User: How does an antibody grip a surface where small nonpolar patches lie among charged side chains? The target is a bacterial large polyvalent protein associated domain-containing protein, possibly just one domain of it.

Target: MTLNHVQERLINELMDYARKEYPEIRLGEITDSPSSSDHVWVIIKGIDWDDDDRVTDFTEYMSGKQEDVLVEYGYPISLMPVSMQ

Starting Fv: VH: EVQLQESGPSLVKPSQTLSLTCSVTGDAVSNDVWSWIRKFPGNKLEYMGYIAKTGSTEYHPSLKSRISITRDTSKNQHYLQLSSVTTEDTATYYCANYGLDYWGEGTLVTVSA VL: DIVLTQSPATLSVTPGDSVSLSCRASQSVYNLLHWYQQKSHESPRLLIKYASESISGIPSRFSGSGSGTDFTLSINSVETEDFGMYFCQQDYEFPDTFGGGTKLEIK

Modelled complex:
């Protein structure tokens, strides 16, 4: 998957925002959404993601920022806290 | 403004435990993730490990058996302990936040008989 | 561990020269590559994050480029205060690692 420079900057901004509350996270991989090739998924590792409440907390924390990026720049980007064994 | 200051002995004998304190001002120690980094003679930097907001830690694999990073929220400090030191542990030790954009002044620790 | 190889080891220049410092990673770190300056008797200072993003308070003569495995720090018109050590650092994969450094010195 190839990203343009605007997408790279926005991913960095989202990572910085995430690391303010989850500073131990690491970038896993960057891929398309299964349902939309325009939607970028940034896979996140470094935390035990088996707890559904923890996944919900992360998702709620990120939702506003991800929506702001979409509204202002038109790029759908989500940080995805999935288990990566 | 966040400020970090290392303190501890400048000379430690081989086989002893190196113990350093990082004093944090301008933020609560519980509000961030705190790192220890050391710089060896010859300008080689090594990321030693961190303590997360939860109190959990992750350590460089080569140090796992002898390193401990802890904190005391009442004193607003975090600590490095490195056991069984040798002359190869002689370095300048820095504390920093996780993002490595705030660093302490560093403290030189010499391991010598 | 991801190895970061910096070149050259030493770069001798006259103030006013423009220079480029190289950092090469042993595997892709995407853009999770950051640059630090360390002057004599000082702590490291973050210059550039995410390969190319500027940091508030850092002179605009510092810029970064690259992605994946090949990264460059550029200094346009070196000033006398710029002499010292420069390190790259990756935080893509734990443990974080640093390059061996480039010493920028007066010719």

Expert: It has to cover nonpolar atoms while leaving charges with water or a suitable partner. All structures and binding effects here come from computation, not measurement. Numbering is sequential along each chain; binder residues carry VH or VL, and the rest are the target's. Each mutant is built on and compared with the current lead, initially the starting Fv.

User: Suppose VH Y98G is present. Does the Fv become a poorer binder?

Expert: Yes, it is predicted to be much poorer. This CDR-H3 tyrosine rests against target R19 and P23 and hydrogen-bonds to R26 and the P23 backbone. Glycine has no side chain to do any of that, and no reliable binding mode emerges.

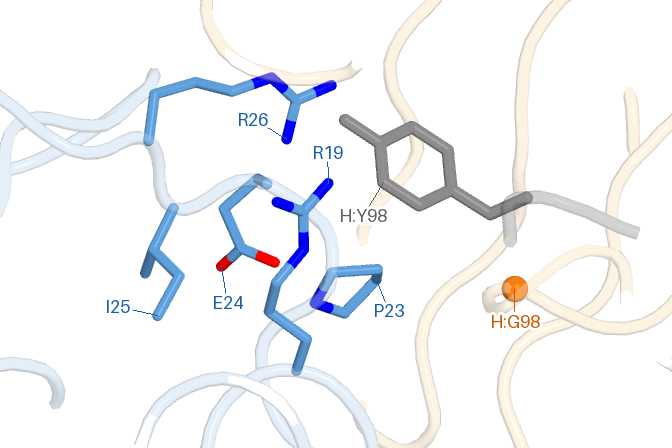
VH Y98G near target R19, P23 and R26, with the old side chain gray, the new residue orange and the target blue. Only one of the repeated predictions is pictured each time, with dashes for its possible hydrogen bonds; the discussion ignores those that don't recur across predictions.

User: Is VL Y50V bad news for binding?

Expert: Yes, predicted binding suffers badly. The CDR-L2 tyrosine lies against the target helix at N12 and D16, hydrogen-bonding to D16. The mutant cannot be placed with confidence, perhaps because valine is short and has no polar group.

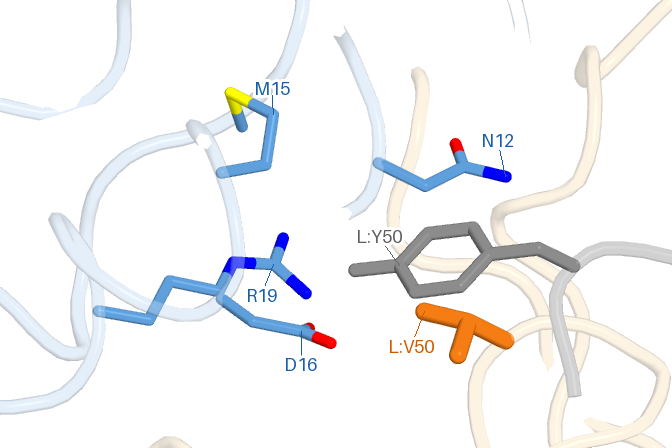
VL Y50V beside target N12, M15, D16 and R19.

User: Does VH Y98M/G99F retain, exceed or fall short of the current lead's binding?

Expert: It exceeds it by far in the predictions and becomes the current lead. VH M98 keeps the packing against target R19 and P23 without the tyrosine's hydrogen bonds. VH F99 reaches D16, R19 and K20, where glycine has no stable contact. Elsewhere, VL N31 loses its hydrogen bond to N12 and VL K49 its salt bridge to D16. The new ring plausibly covers the carbon stems of the charged residues, but neither mutation can be credited alone.

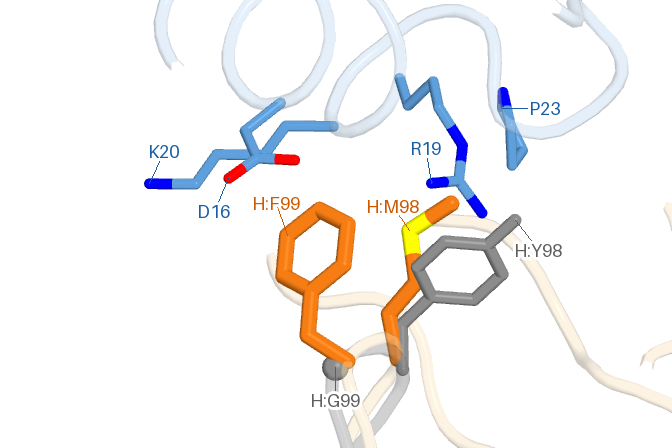
VH Y98M/G99F with target D16, R19, K20 and P23, the old binder overlaid on the new pose.

User: Is the effect of VL Y50H on affinity positive, negative or null?

Expert: Strongly negative, as modelled. The tyrosine's packing against target N12 and hydrogen bond to D16 give way to a glancing contact with D16. The Fv also shifts: VH Y50 and VH A52 leave P23, VH V33 and VH Y50 meet E24, and VH K53 trades its E21 salt bridge for a backbone hydrogen bond.

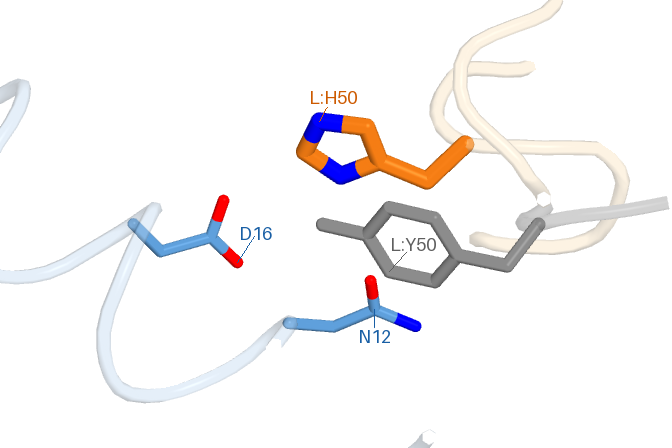
VL Y50H beside target N12 and D16.

User: Would VL Y30S bind more weakly than the current lead, or more strongly?

Expert: Much more weakly, the prediction says. The CDR-L1 tyrosine covers target L27, a nonpolar strand residue. Serine is probably too small and polar to replace it, and the mutant has no dependable docking position.

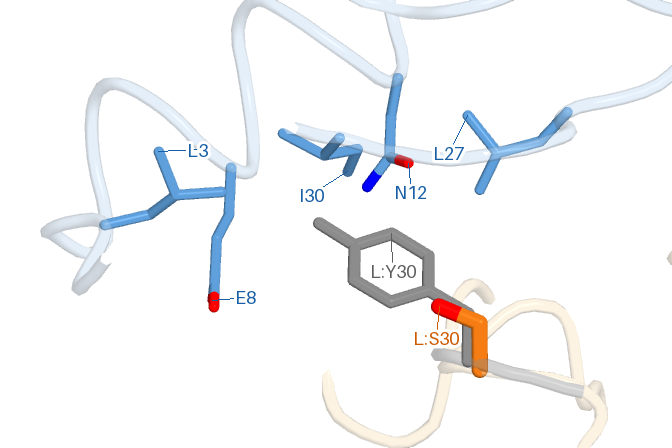
VL Y30S laid onto the earlier pose, near target L27 and I30.

User: What is the expected outcome of VL Y50K?

Expert: Likely impaired binding. Lysine forms a salt bridge with target D16 but gives up the tyrosine's contact with N12. The Fv moves, so VH Y50 meets E24 and the G46 backbone, while it and VH A52 leave P23 and VH M98 leaves R19. The new charge pair apparently cannot repay the lost packing.

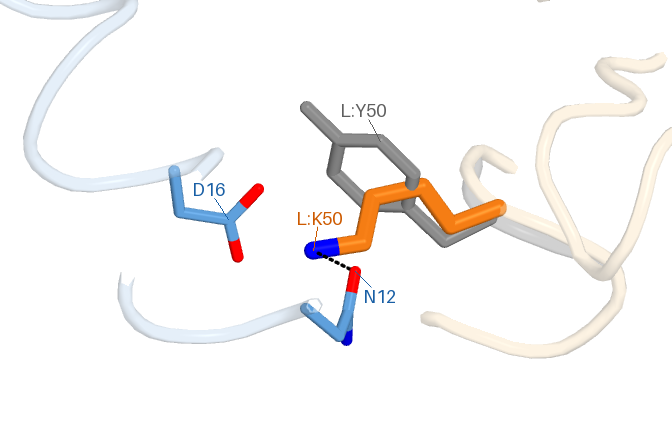
VL Y50K with target N12 and D16, the old binder overlaid on the new pose.

User: Suppose VH M98L is present. Is this a poorer binder?

Expert: No, a better one by prediction, and it becomes the current lead. Both side chains sit against target R19 and P23, so the contacts do not explain the gain. Leucine, being less flexible, may pay less to settle there.

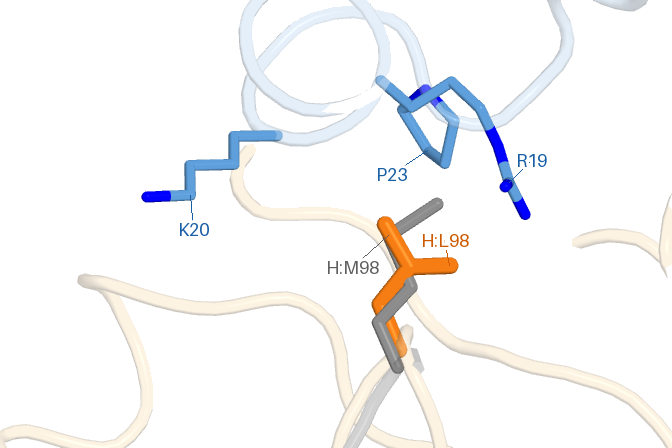
VH M98L beside target R19, K20 and P23.

User: Is VL L32F bad news?

Expert: Yes, computed binding drops sharply. Phenylalanine at this CDR-L1 position keeps leucine's contact with target L27 and adds M15. That leaves the loss unexplained, though the ring may be too bulky for the space.

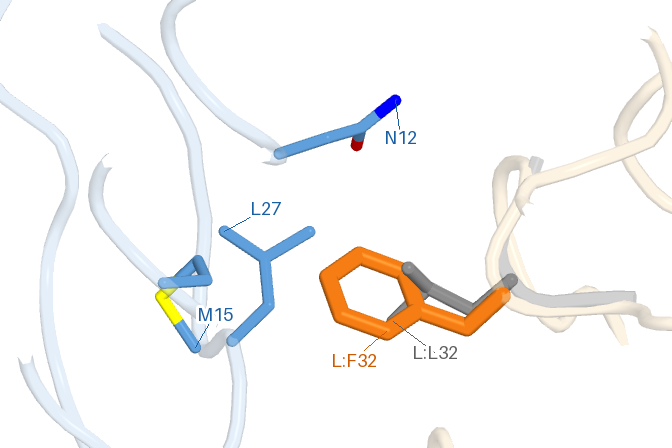
VL L32F among target N12, M15 and L27.

User: Does VH L98S match, beat or fall short of the current lead?

Expert: It is predicted to fall far short. Leucine's packing against target R19 and P23 gives way to an uncertain complex. As with glycine, the likely trouble is too little nonpolar bulk.

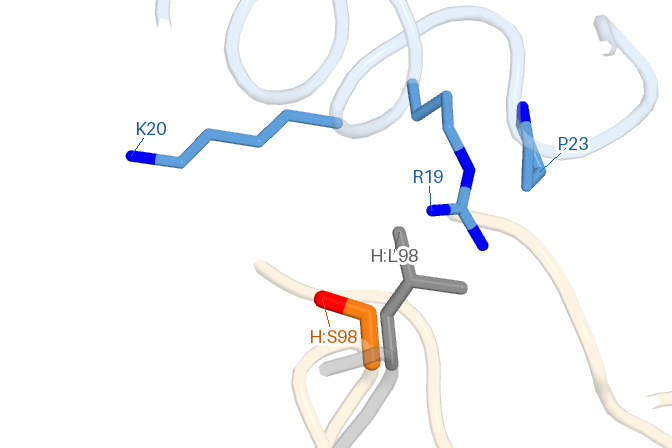
VH L98S laid onto the earlier pose, near target R19, K20 and P23.

User: Is the effect of VL Y30T positive, negative or null?

Expert: The computed effect is strongly negative. Tyrosine spans target L27 and I30, whereas threonine only grazes L27, and VL Y92 loses its hold on L27 too. VL E53 gains a hydrogen bond to N12, seemingly poor compensation for uncovering that patch.

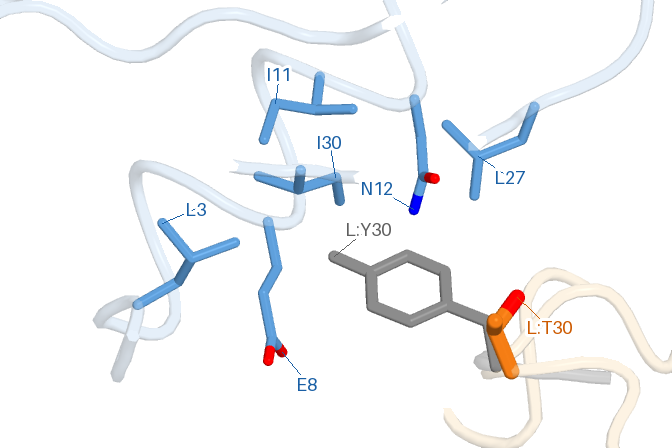
VL Y30T near target N12, L27 and I30.

User: Would VH Y50T bind more weakly or more strongly?

Expert: Far weaker binding is expected. Threonine at this CDR-H2 position still touches target P23 but lacks tyrosine's hydrogen bond to the E24 backbone, presumably for want of reach. The loss comes despite VH E58 gaining contact with E24 and a salt bridge to R26.

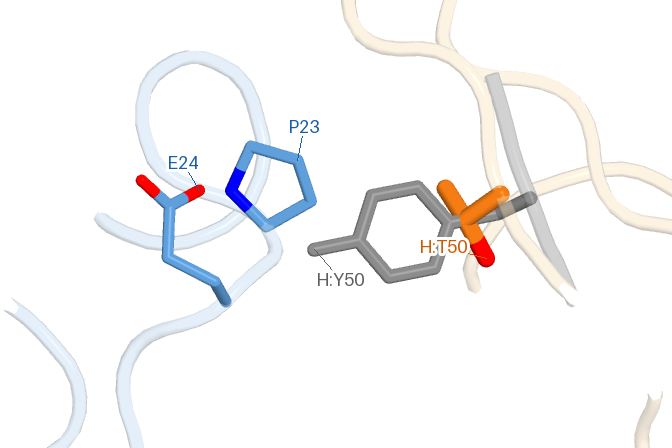
VH Y50T beside target P23 and E24.

User: What outcome is expected for VH V33Q/Y50I?

Expert: Likely severely impaired binding. VH V33, in CDR-H1, and VH Y50 both rest on target P23. The mutations put a polar amide near that proline and remove the hydroxyl that can bond to the E24 backbone. No convincing complex results, and their shares of the loss cannot be separated.

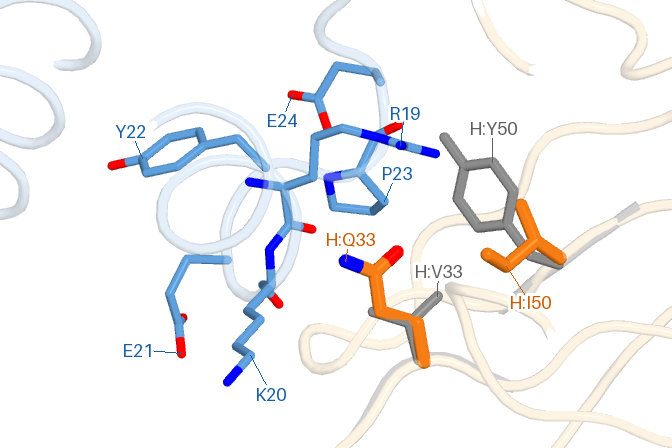
VH V33Q/Y50I laid onto the earlier pose, near target P23 and E24.

User: Suppose VL Y50H is present now that the current lead has VH L98. Is the binder poorer?

Expert: No, it is predicted to be better, and it becomes the current lead. Histidine stays against target N12 and gives up tyrosine's contacts with D16, which does not itself explain a gain. The same mutation shifts the Fv and fares badly alongside VH M98, the only difference in background. Perhaps leucine steadies the interface enough to accommodate the smaller ring.

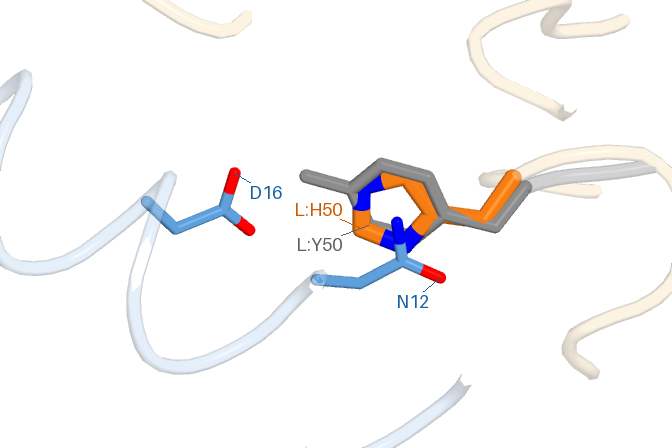
VL Y50H with target N12 and D16.

User: Is VL Y30W bad news for binding?

Expert: No, good news: predicted binding rises, making this the current lead. Tryptophan keeps tyrosine's contacts with target L27 and I30 and adds E8, I11 and N12. Its larger ring system appears to bridge strand and helix, consistent with the poor showing of serine and threonine.

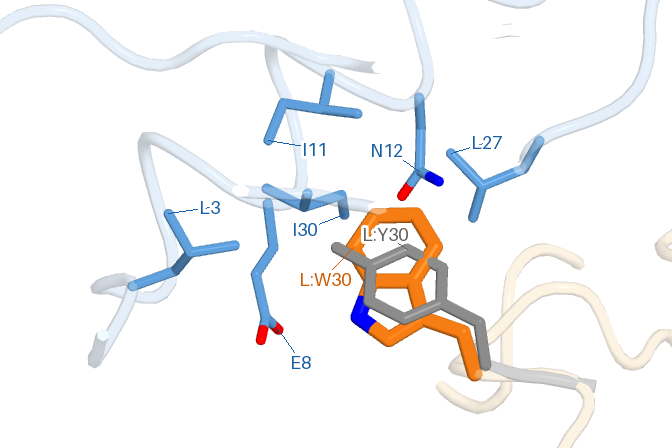
VL Y30W among target E8, I11, N12, L27 and I30.

User: Does VH Y50E/VL Y92W retain, exceed or fall short of the current lead's binding?

Expert: It falls far short in the predictions. VH Y50 holds target P23 and the E24 backbone, while VL Y92, in CDR-L3, lies against L27 and hydrogen-bonds to the G28 backbone. With both replaced, the placement is unreliable. A charge beside the proline, an oversized ring or both could be responsible.

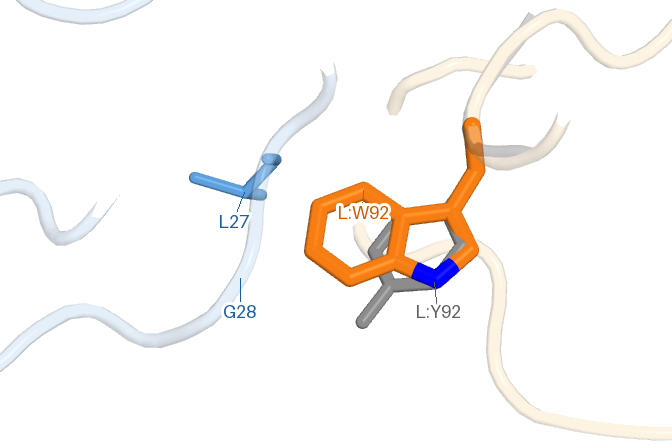
VL Y92W laid onto the earlier pose, near target L27 and G28.

User: Is the effect of VH Y50I/L98G positive, negative or null?

Expert: Strongly negative, as computed. Isoleucine keeps target P23 but loses the E24 backbone hydrogen bond, and glycine abandons leucine's packing against R19 and P23, although VL D91 gains some against R19. Both positions also suffer when cut down separately, so both may contribute.

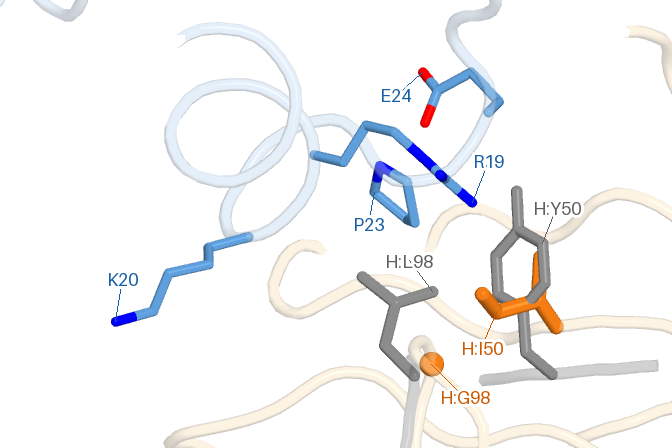
VH Y50I/L98G with target R19, K20, P23 and E24.

User: Would VL N31D bind more weakly or more strongly?

Expert: Much more weakly, by prediction. This CDR-L1 asparagine hydrogen-bonds to target N12, and with aspartate no trustworthy arrangement appears. Aspartate is similar in size, so the likely cause is the lost hydrogen-bond donor or the added negative charge near target E8.

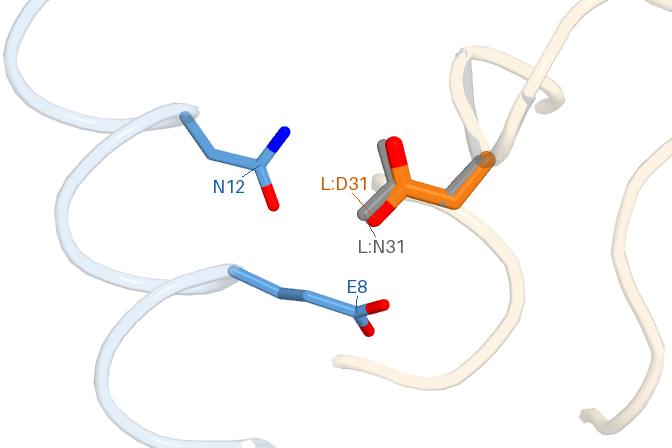
VL N31D laid onto the earlier pose, near target E8 and N12.

User: What is the expected outcome of VL H50P?

Expert: Likely greatly impaired binding. Histidine leans on target N12, while the proline mutant has no well-defined binding mode. Proline removes the polar aromatic ring and may also distort CDR-L2.

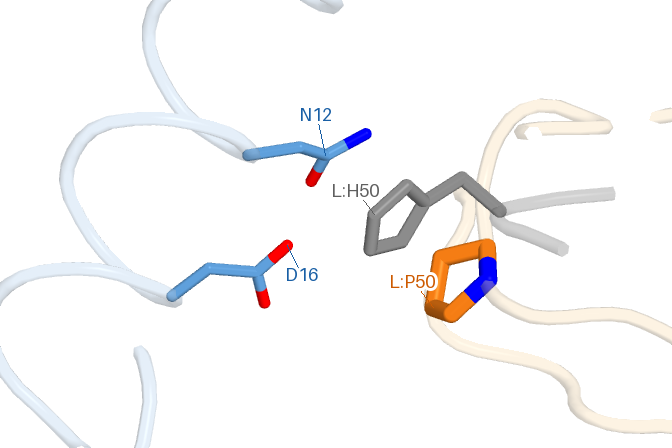
VL H50P beside target N12 and D16.

User: Which design comes out best overall?

Expert: The current lead, carrying VH Y98L/G99F and VL Y30W/Y50H. It is predicted to bind far better than the starting Fv, with a confidently modelled interface.

Its sequence: VH: EVQLQESGPSLVKPSQTLSLTCSVTGDAVSNDVWSWIRKFPGNKLEYMGYIAKTGSTEYHPSLKSRISITRDTSKNQHYLQLSSVTTEDTATYYCANLFLDYWGEGTLVTVSA VL: DIVLTQSPATLSVTPGDSVSLSCRASQSVWNLLHWYQQKSHESPRLLIKHASESISGIPSRFSGSGSGTDFTLSINSVETEDFGMYFCQQDYEFPDTFGGGTKLEIK

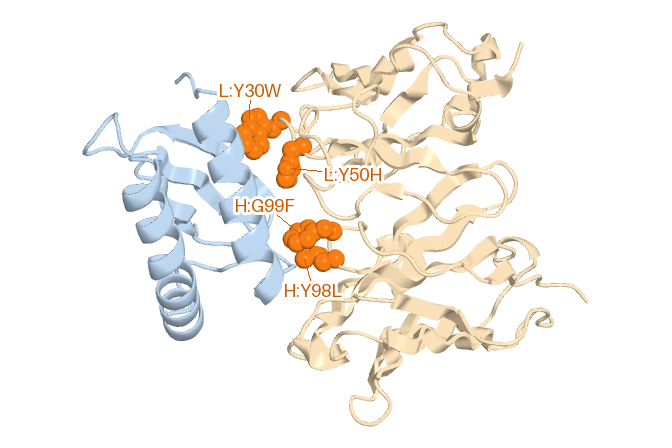
The final complex, with the target pale blue, the binder pale orange and side chains that differ from the start as orange spheres.

User: What does this target want from a binder?

Expert: The predictions favor substantial nonpolar side chains over two patches. Around target R19 and P23, they favor leucine at VH 98, accompanied by phenylalanine at VH 99, and tyrosine at VH 50 to reach the E24 backbone. Around target L27 and I30, they favor a large aromatic at VL 30, preferably tryptophan, but leucine over phenylalanine at VL 32. Facing target N12, they favor asparagine at VL 31 and a polar ring at VL 50, with histidine preferred only alongside VH L98.

Modelled salt bridges complete the interface: VH K53 to E21, VL E53 to R9, VL D91 to R19 and VL D96 to R26, though no mutant tests them directly.

The predictions argue against small residues at VH 98, VH 50 or VL 30, aspartate at VL 31, and valine, proline or lysine at VL 50. They also caution against trading established packing for a new polar contact.